# Substitutions in a minibinder against a cupin domain protein

The target is a cupin domain-containing protein from Gemmatimonadota.

Target sequence: MNVIDLLDTARAIPSRGGDRPATAIAIDTPDVRVVLFRLAPGQQVPPHTSPSTVVLNVLAGQGWVVGAEGERSCRAGEVIAYAPEERHGMHAGDRELIIAATIAPRPGRVAEVAA

Starting binder: MYKTINELYQLSAEELAKYIKENLSYFSFYYRVLYLVDKRGGDESSYWYAVKELLAEDPDVSEEDKDFFWGLAYEHEDLAEKFIEAYKIIKKEQ

A model of the two together, with the target as the first chain:
Amino acid sequence: MNVIDLLDTARAIPSRGGDRPATAIAIDTPDVRVVLFRLAPGQQVPPHTSPSTVVLNVLAGQGWVVGAEGERSCRAGEVIAYAPEERHGMHAGDRELIIAATIAPRPGRVAEVAA
Amino acid sequence: MYKTINELYQLSAEELAKYIKENLSYFSFYYRVLYLVDKRGGDESSYWYAVKELLAEDPDVSEEDKDFFWGLAYEHEDLAEKFIEAYKIIKKEQ
């Protein structure tokens, strides 16, 4: 059993400065990865894709996530799920945004060639 | 065809270096990113800034390439580190 306070952990990530969000891997098991994102006002994680399912859990603040037809607002308490190869990303607006991204299966999980 | 993200994860840095050399046209833009990383000190800290610099300089980068590079920066950092190691192997062999 591994217990992590995601908000305290996210708030302790050192600032990278400028327009680069603060990020850290909070959990990294053979089956799942959880990455924390702390975006200061105006910062973004540009759109990108993954071979895995990505589940965003909005932990604090509000902002925007990639949606089906552009961008969708998001706020603390929401969960957004993206299918494999679906583009995802996030923006902070004028307030800090804290998101936990759960990535499953863990990238590179296929230890053997065939799935 | 070309290896997927998950298949690339399975390669050692040496195997990845060989794969990049065998497929340079496919990796042409990514090789430019790795060149900038090397010039900036060759570590994970430099990768994000190299991508940002190159995207600011090259307005014609495809959306697929942008998606891939930002995926490495934010989701597959350990794979990005392996690409940096592979580039150093290629450079040393030249």

Every structure and binding effect described here is predicted by computation, not measured.

## Step 1: Tyr49His/Asp78Thr

The starting binder is our first reference. Its Tyr49, in helix 4, grazes target Arg16 and Arg20, while its Asp78, in helix 6, forms salt bridges with target Arg33 and Arg106. With Tyr49His/Asp78Thr included, the binder is predicted to underperform the reference. No reliable pose emerges, possibly because neutral threonine cannot balance the arginines' charge.

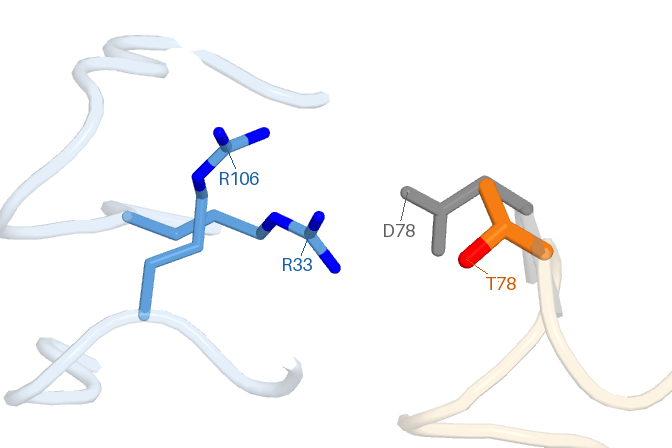
Asp78Thr near target Arg33 and Arg106, with the old side chain gray, the new one orange and target residues blue. The close-ups each come from a single predicted structure, whose polar contacts are dashed; the text goes by what most predictions agree on, which may be fewer bonds.

## Step 2: Asp67Asn/Asp78Lys

Binder Asp67, in helix 5, rests against target His48 and Thr49 and pairs with Arg87; binder Asp78 bridges its two arginines. Our calculations indicate that these substitutions strongly disfavor complex formation. The binder cannot be placed confidently. Removing both acids and putting lysine beside arginines probably spoils the charge match.

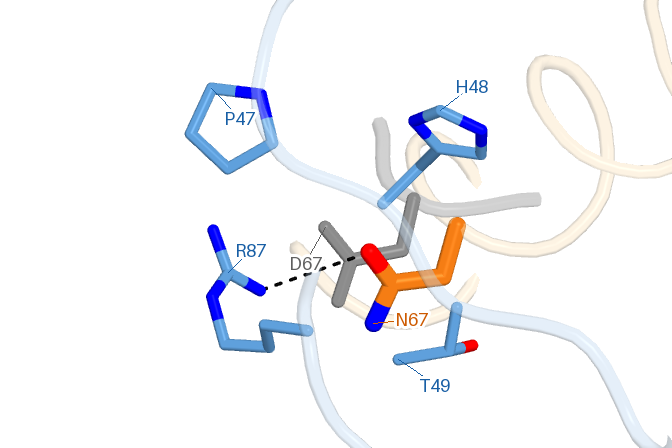
Asp67Asn near target His48, Thr49 and Arg87.

## Step 3: Trp70Tyr/Asp78Ala

Binder Trp70, in helix 5, covers target Pro46 and His48, and changes alongside the salt-bridging Asp78. In this binder, the pair is predicted to reduce binding sharply. The pose is unresolved, so the smaller ring, the missing charge or both could be responsible.

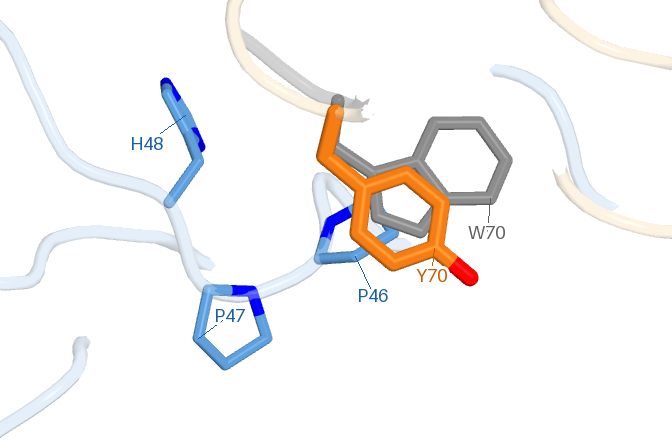
Trp70Tyr near target Pro46, Pro47 and His48.

## Step 4: His76Met/Glu93Gln

Binder His76, in the loop after helix 5, touches target Pro107; binder Glu93, in helix 6, makes no lasting contact. With both substitutions, the binder is expected to outbind the reference by a wide margin, and it becomes the new reference.

Met76 reaches target Pro51 as well as Pro107. A flexible, nonpolar side chain plausibly suits these proline rings, although a contribution from binder Gln93 cannot be excluded.

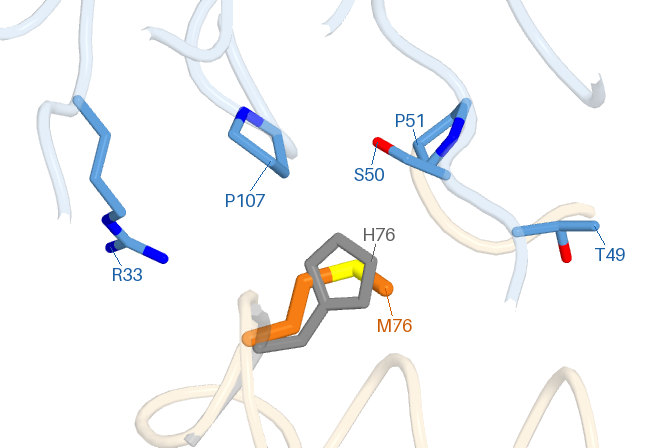
His76Met near target Pro51 and Pro107.

## Step 5: Trp48Met/Tyr74Phe

Binder Trp48, in helix 4, lies against target Asp19 and Arg20. Binder Tyr74, in helix 5, nestles among target Pro21, Thr23, Phe37, Val45 and Pro46. Our calculations indicate that the pair disfavors complex formation. Both new residues keep those partners, but binder Asn6 and Met76 lose target Pro51, suggesting a small shift in how the binder sits.

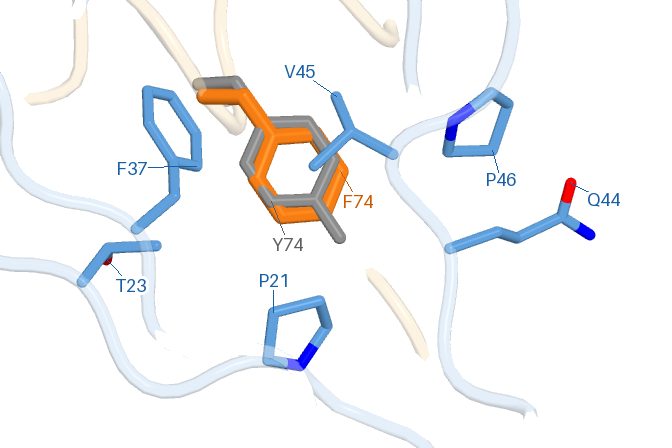
Tyr74Phe among target Pro21, Thr23, Phe37, Val45 and Pro46.

## Step 6: Trp70Met/Asp78Glu

In the reference, Trp70 contacts target Pro46 and His48, and Asp78 engages target Arg33 and Arg106. Here the substitutions greatly reduce modelled binding. Met70 retains only target Pro46. Glu78 keeps target Arg33, loses Arg106 and approaches the negatively charged Asp28. The acid's length may therefore matter, though lost packing and lost contacts elsewhere could also contribute.

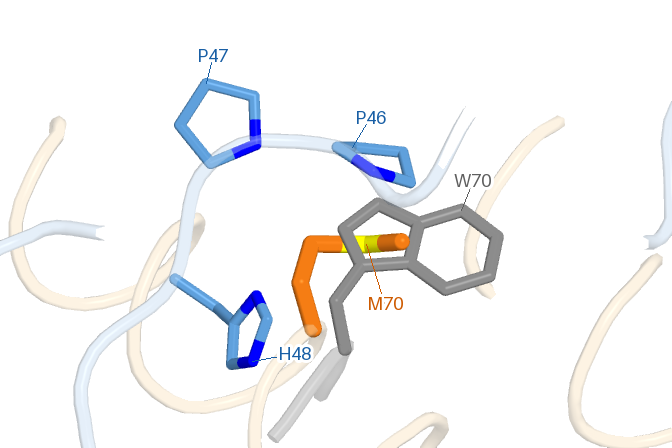
Trp70Met near target Pro46, Pro47 and His48.

## Step 7: Tyr74His/Asp78His

Histidines replace binder Tyr74, on the patch around target Phe37, and binder Asp78, beside the arginine pair. Carrying both, the binder is predicted to fall far short of the reference. There is no dependable pose, but histidine likely supplies neither tyrosine's nonpolar surface nor aspartate's charge.

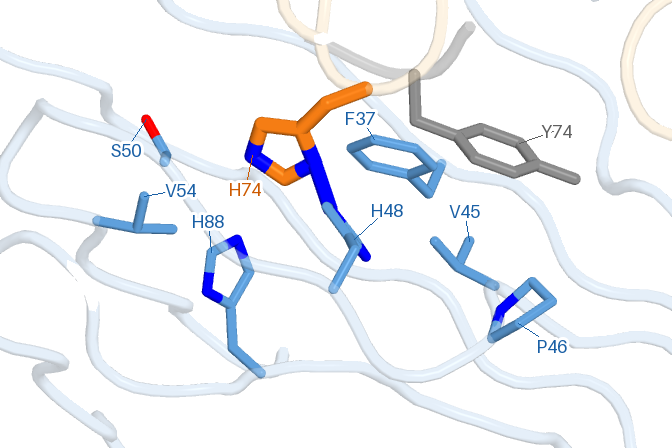
Tyr74His near target Phe37, Val45 and Pro46.

## Step 8: Asn6Gly/Met76Tyr

Binder Asn6, in helix 1, touches target Pro51 and hydrogen-bonds to the Gly108 backbone; binder Met76 spans target Pro51 and Pro107. Our calculations indicate that this pair strongly disfavors the complex. Gly6 only brushes target Gly108, Tyr76 keeps only target Pro107, and binder Gln10 loses its own hydrogen bond to Gly108. The hold on these target loops seems to loosen.

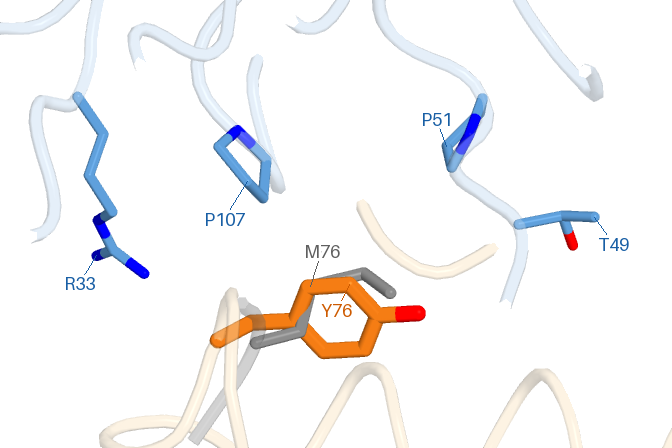
Met76Tyr near target Pro51 and Pro107.

## Step 9: Tyr9Ala/Glu75His

Binder Tyr9, in helix 1, leans on target Pro107 and Gly108. Binder Glu75, in helix 5, hydrogen-bonds to target His48, Ser50 and His88, touches Ile103, and bonds through its backbone to Arg33. In this binder, the substitutions sharply reduce predicted binding. No trustworthy pose results; losing the ring and disturbing the hydrogen-bond network are both plausible causes.

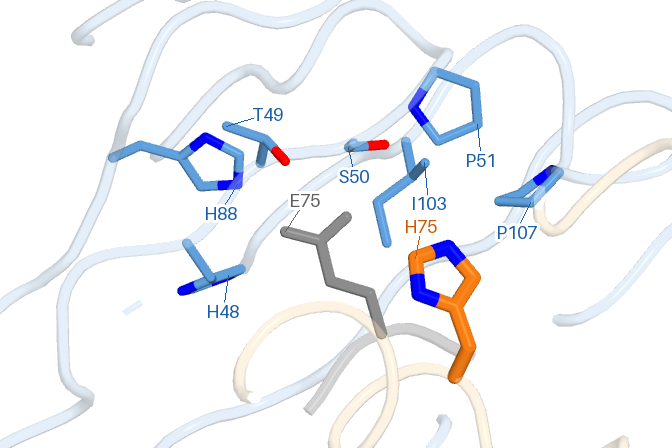
Glu75His, overlaid on the reference pose, near target His48, Ser50 and His88.

## Step 10: Asp67Asn/Asp78Leu

Binder Asp67 pairs with target Arg87, and binder Asp78 with target Arg33 and Arg106. With both replaced, the binder is expected to trail the reference badly. Its placement is uncertain. Asparagine and leucine roughly resemble aspartate in shape, which points toward lost charge as the cause.

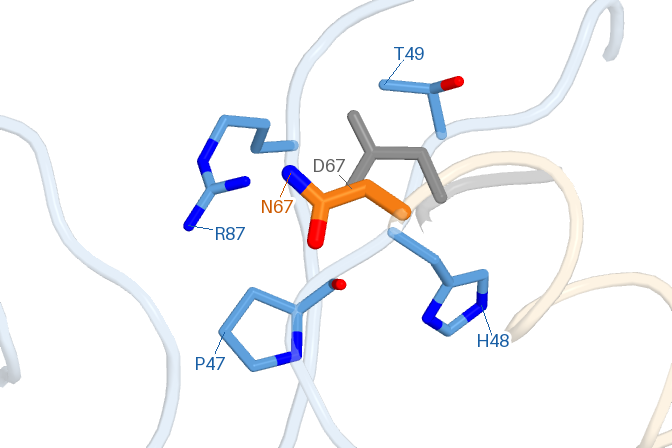
Asp67Asn beside target Pro47, His48, Thr49 and Arg87.

## Step 11: Tyr9Asp/Tyr74Met

Binder Tyr9 covers target Pro107 and Gly108, while binder Tyr74 occupies the patch around target Phe37. Our calculations indicate that these substitutions heavily disfavor complex formation. Without a credible pose, we can only infer that broad rings suit one or both surfaces.

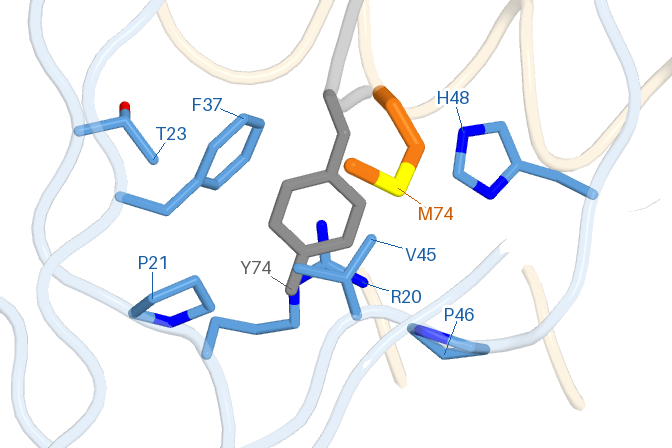
Tyr74Met among target Pro21, Phe37, Val45 and Pro46.

## Step 12: Tyr49Phe/Glu75Tyr

In the reference, Tyr49 rests on target Arg20, and Glu75 bonds to target His48, Ser50 and His88. Together the substitutions cut predicted binding steeply. Phe49 only skims the target. Tyr75 still bonds to both histidines and adds packing against target Phe37 and Val54, but loses the Ser50 bond. Binder Asn6 and Met76 also leave target Pro51, so the bulky ring may gain its contacts at their expense.

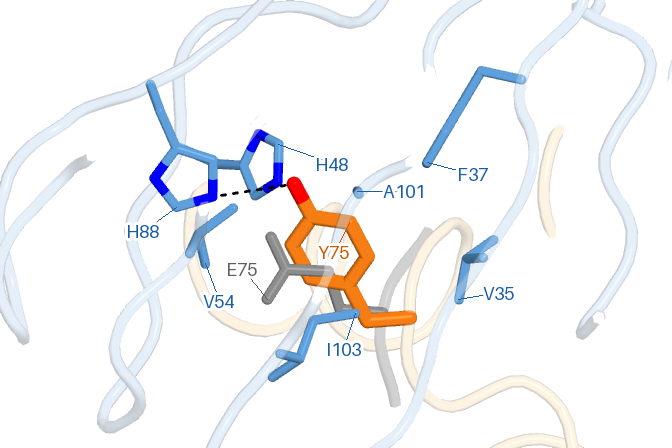
Glu75Tyr among target Phe37, His48, Val54, His88 and Ile103.

## Step 13: Glu63Gln/Lys92Ala

Binder Glu63, in helix 5, forms a salt bridge with target Arg87; binder Lys92, in helix 6, has no stable target partner. With these substitutions, the binder is predicted to outbind the reference, and both are carried forward.

Gln63 now lies against target Arg87 without a salt bridge. Binder Asp67 still pairs with that arginine, perhaps making a second acid dispensable, but the contacts do not explain the gain or assign it to either substitution.

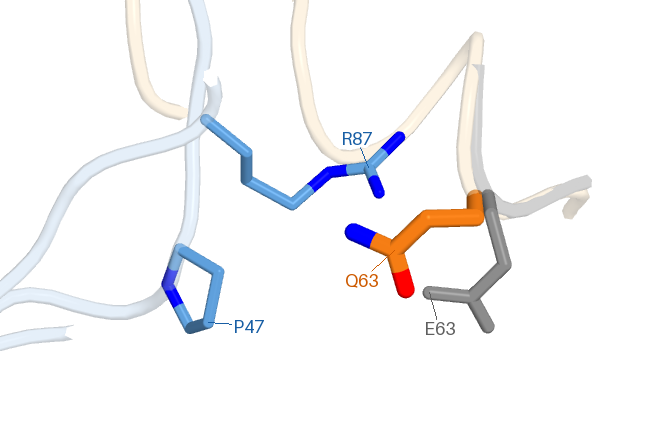
Glu63Gln near target Pro47 and Arg87.

## Step 14: Trp48Tyr/Tyr74Phe

Binder Trp48 contacts target Asp19 and Arg20, and binder Tyr74 the patch around target Phe37. Our calculations indicate that the pair is roughly neutral toward complex formation, so the reference stays. Both rings keep their packing, and Tyr48 adds a hydrogen bond to target Asp19. Binder Glu44 and Tyr49 gain polar links to target Arg20 and Gly17, respectively. These gains may offset a cost from Phe74.

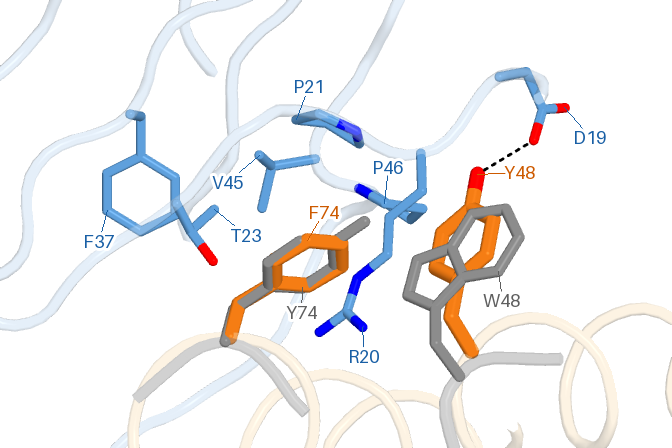
Tyr74Phe and Trp48Tyr near target Asp19, Arg20, Phe37 and Pro46.

## Step 15: Asp65Ala/Tyr74Phe

Binder Asp65, in helix 5, has no persistent target contact, whereas Tyr74 sits on its largely nonpolar patch. In this binder, the pair reduces predicted binding. Phe74 keeps the same neighbors, but binder Asn6 loses target Pro51 and binder Asp78 nears target Asp28. The tyrosine hydroxyl may help seat the binder, though no hydrogen bond accounts for this and Ala65 could also matter.

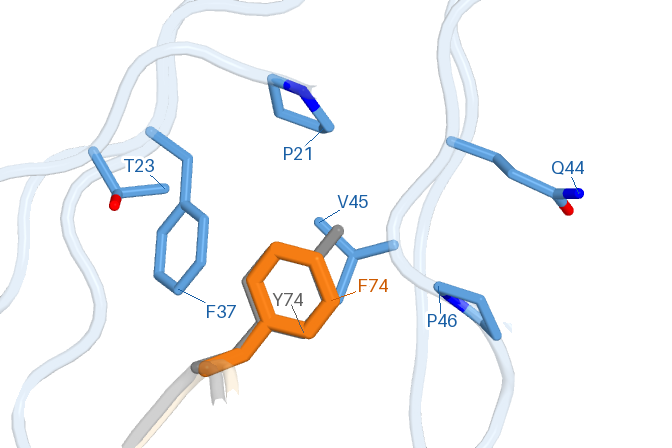
Tyr74Phe beside target Pro21, Thr23, Phe37 and Val45.

## Step 16: Tyr9Phe/Asp67Glu

Binder Tyr9 meets target Pro107 and Gly108; binder Asp67 meets target His48, Thr49 and Arg87. With both substitutions, the binder is expected to underperform the reference severely. Phe9 keeps its contacts, and Glu67 keeps the salt bridge but loses target Thr49. Binder Gln63 and Trp70 part from target Arg87 and His48, respectively, suggesting that the longer acid unsettles nearby packing.

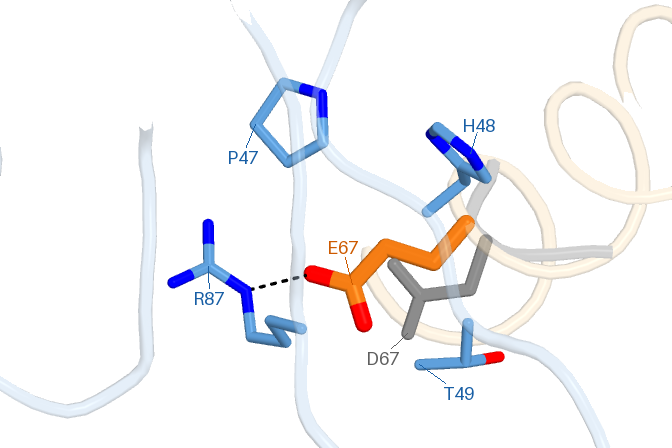
Asp67Glu near target His48, Thr49 and Arg87.

## Step 17: Tyr49Phe/Asp78Ala

Binder Tyr49 touches target Arg20, and binder Asp78 bridges target Arg33 and Arg106. Our calculations indicate that the pair strongly disfavors the complex. Neither new residue holds a contact, and helix 1 loses its hydrogen bonds to target Gly108. Binder Glu77 picks up target Arg33, apparently an inadequate replacement.

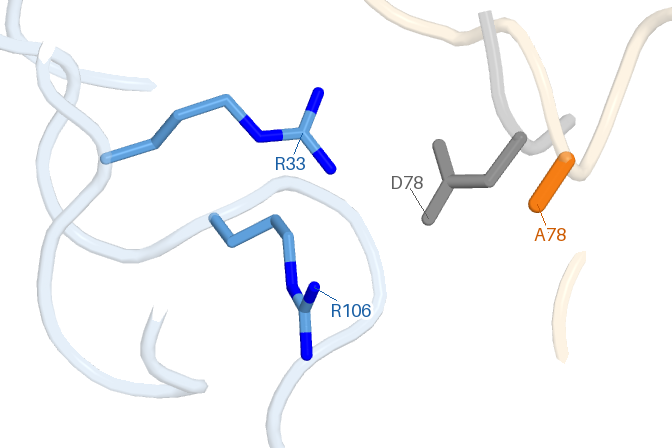
Asp78Ala near target Arg33 and Arg106.

## Step 18: Trp48Phe/Asp67Asn

Binder Trp48 lies on target Asp19 and Arg20, while binder Asp67 pairs with target Arg87. Here the substitutions greatly weaken computed binding. Both new residues keep their packing partners, but Asn67 forms no salt bridge, a likely cost. Contacts around target Arg20 also rearrange, so Phe48 may share responsibility.

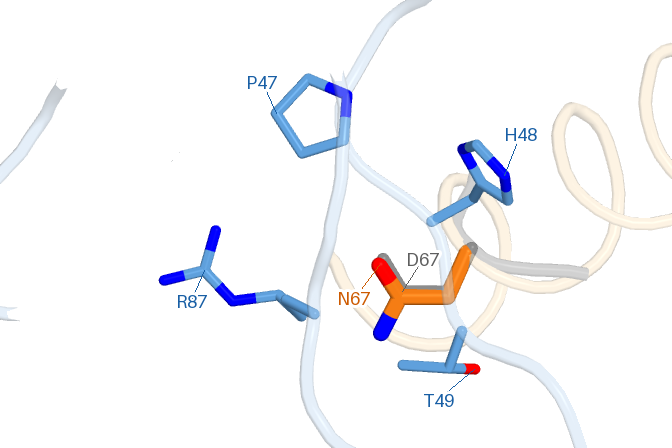
Asp67Asn with target His48, Thr49 and Arg87.

## Step 19: Tyr49Leu/Glu75Arg

Binder Tyr49 rests against target Arg20, and binder Glu75 bonds to target His48, Ser50 and His88. With this pair included, the binder is predicted to lag far behind the reference. Leu49 loses steady contact. Arg75 reaches the backbone of target Thr49 but gives up glutamate's side-chain hydrogen bonds, and binder Ile5 and Asn6 leave target Pro51. A long, positive donor probably mismatches a site suited to a carboxylate.

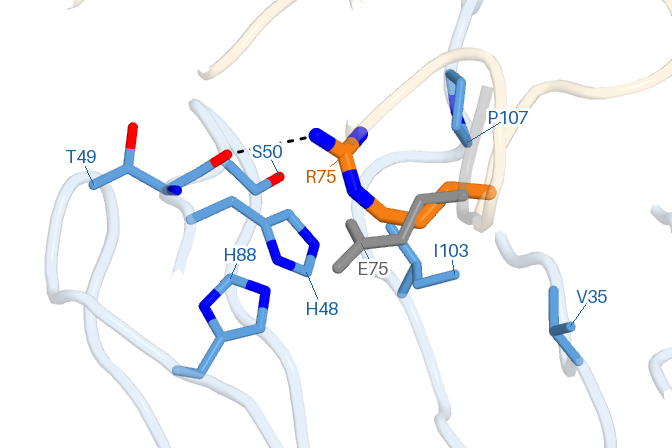
Glu75Arg among target His48, Thr49, Ser50, His88 and Ile103.

## The resulting design

The best design carries Glu63Gln/His76Met/Lys92Ala/Glu93Gln. It has a confidently modelled interface and is predicted to bind far better than the starting binder.

Final sequence: MYKTINELYQLSAEELAKYIKENLSYFSFYYRVLYLVDKRGGDESSYWYAVKELLAEDPDVSQEDKDFFWGLAYEMEDLAEKFIEAYKIIKAQQ

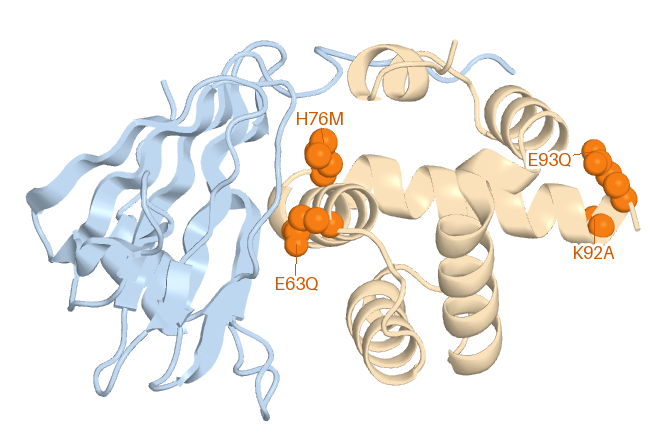
The whole final complex, with the target pale blue, the binder pale orange and side chains that differ from the start as orange spheres.

## What this target wants from a binder

Every step changes two residues, so preferences at single positions are inferences. The predictions favor precisely placed acids on the binder: Asp78 facing target Arg33 and Arg106, Asp67 beside target Arg87, and Glu75 among target His48, Ser50 and His88.

Around these, they favor broad rings: binder Tyr74 on the patch around target Phe37, Trp70 on target Pro46 and His48, Tyr9 on target Pro107, and Trp48, or perhaps tyrosine, on target Asp19 and Arg20. They also favor a flexible, nonpolar Met76 spanning target Pro51 and Pro107. The best design keeps the amides Asn6 and Gln10 bonded to the backbone of target Gly108, while binder position 63 can be neutral.

The predictions argue against neutralizing or lengthening the key aspartates, putting a ring or positive charge at binder position 75, and trading the interface rings for smaller side chains. They also warn against counting on new contacts when those at target Pro51 and Gly108 are lost in exchange.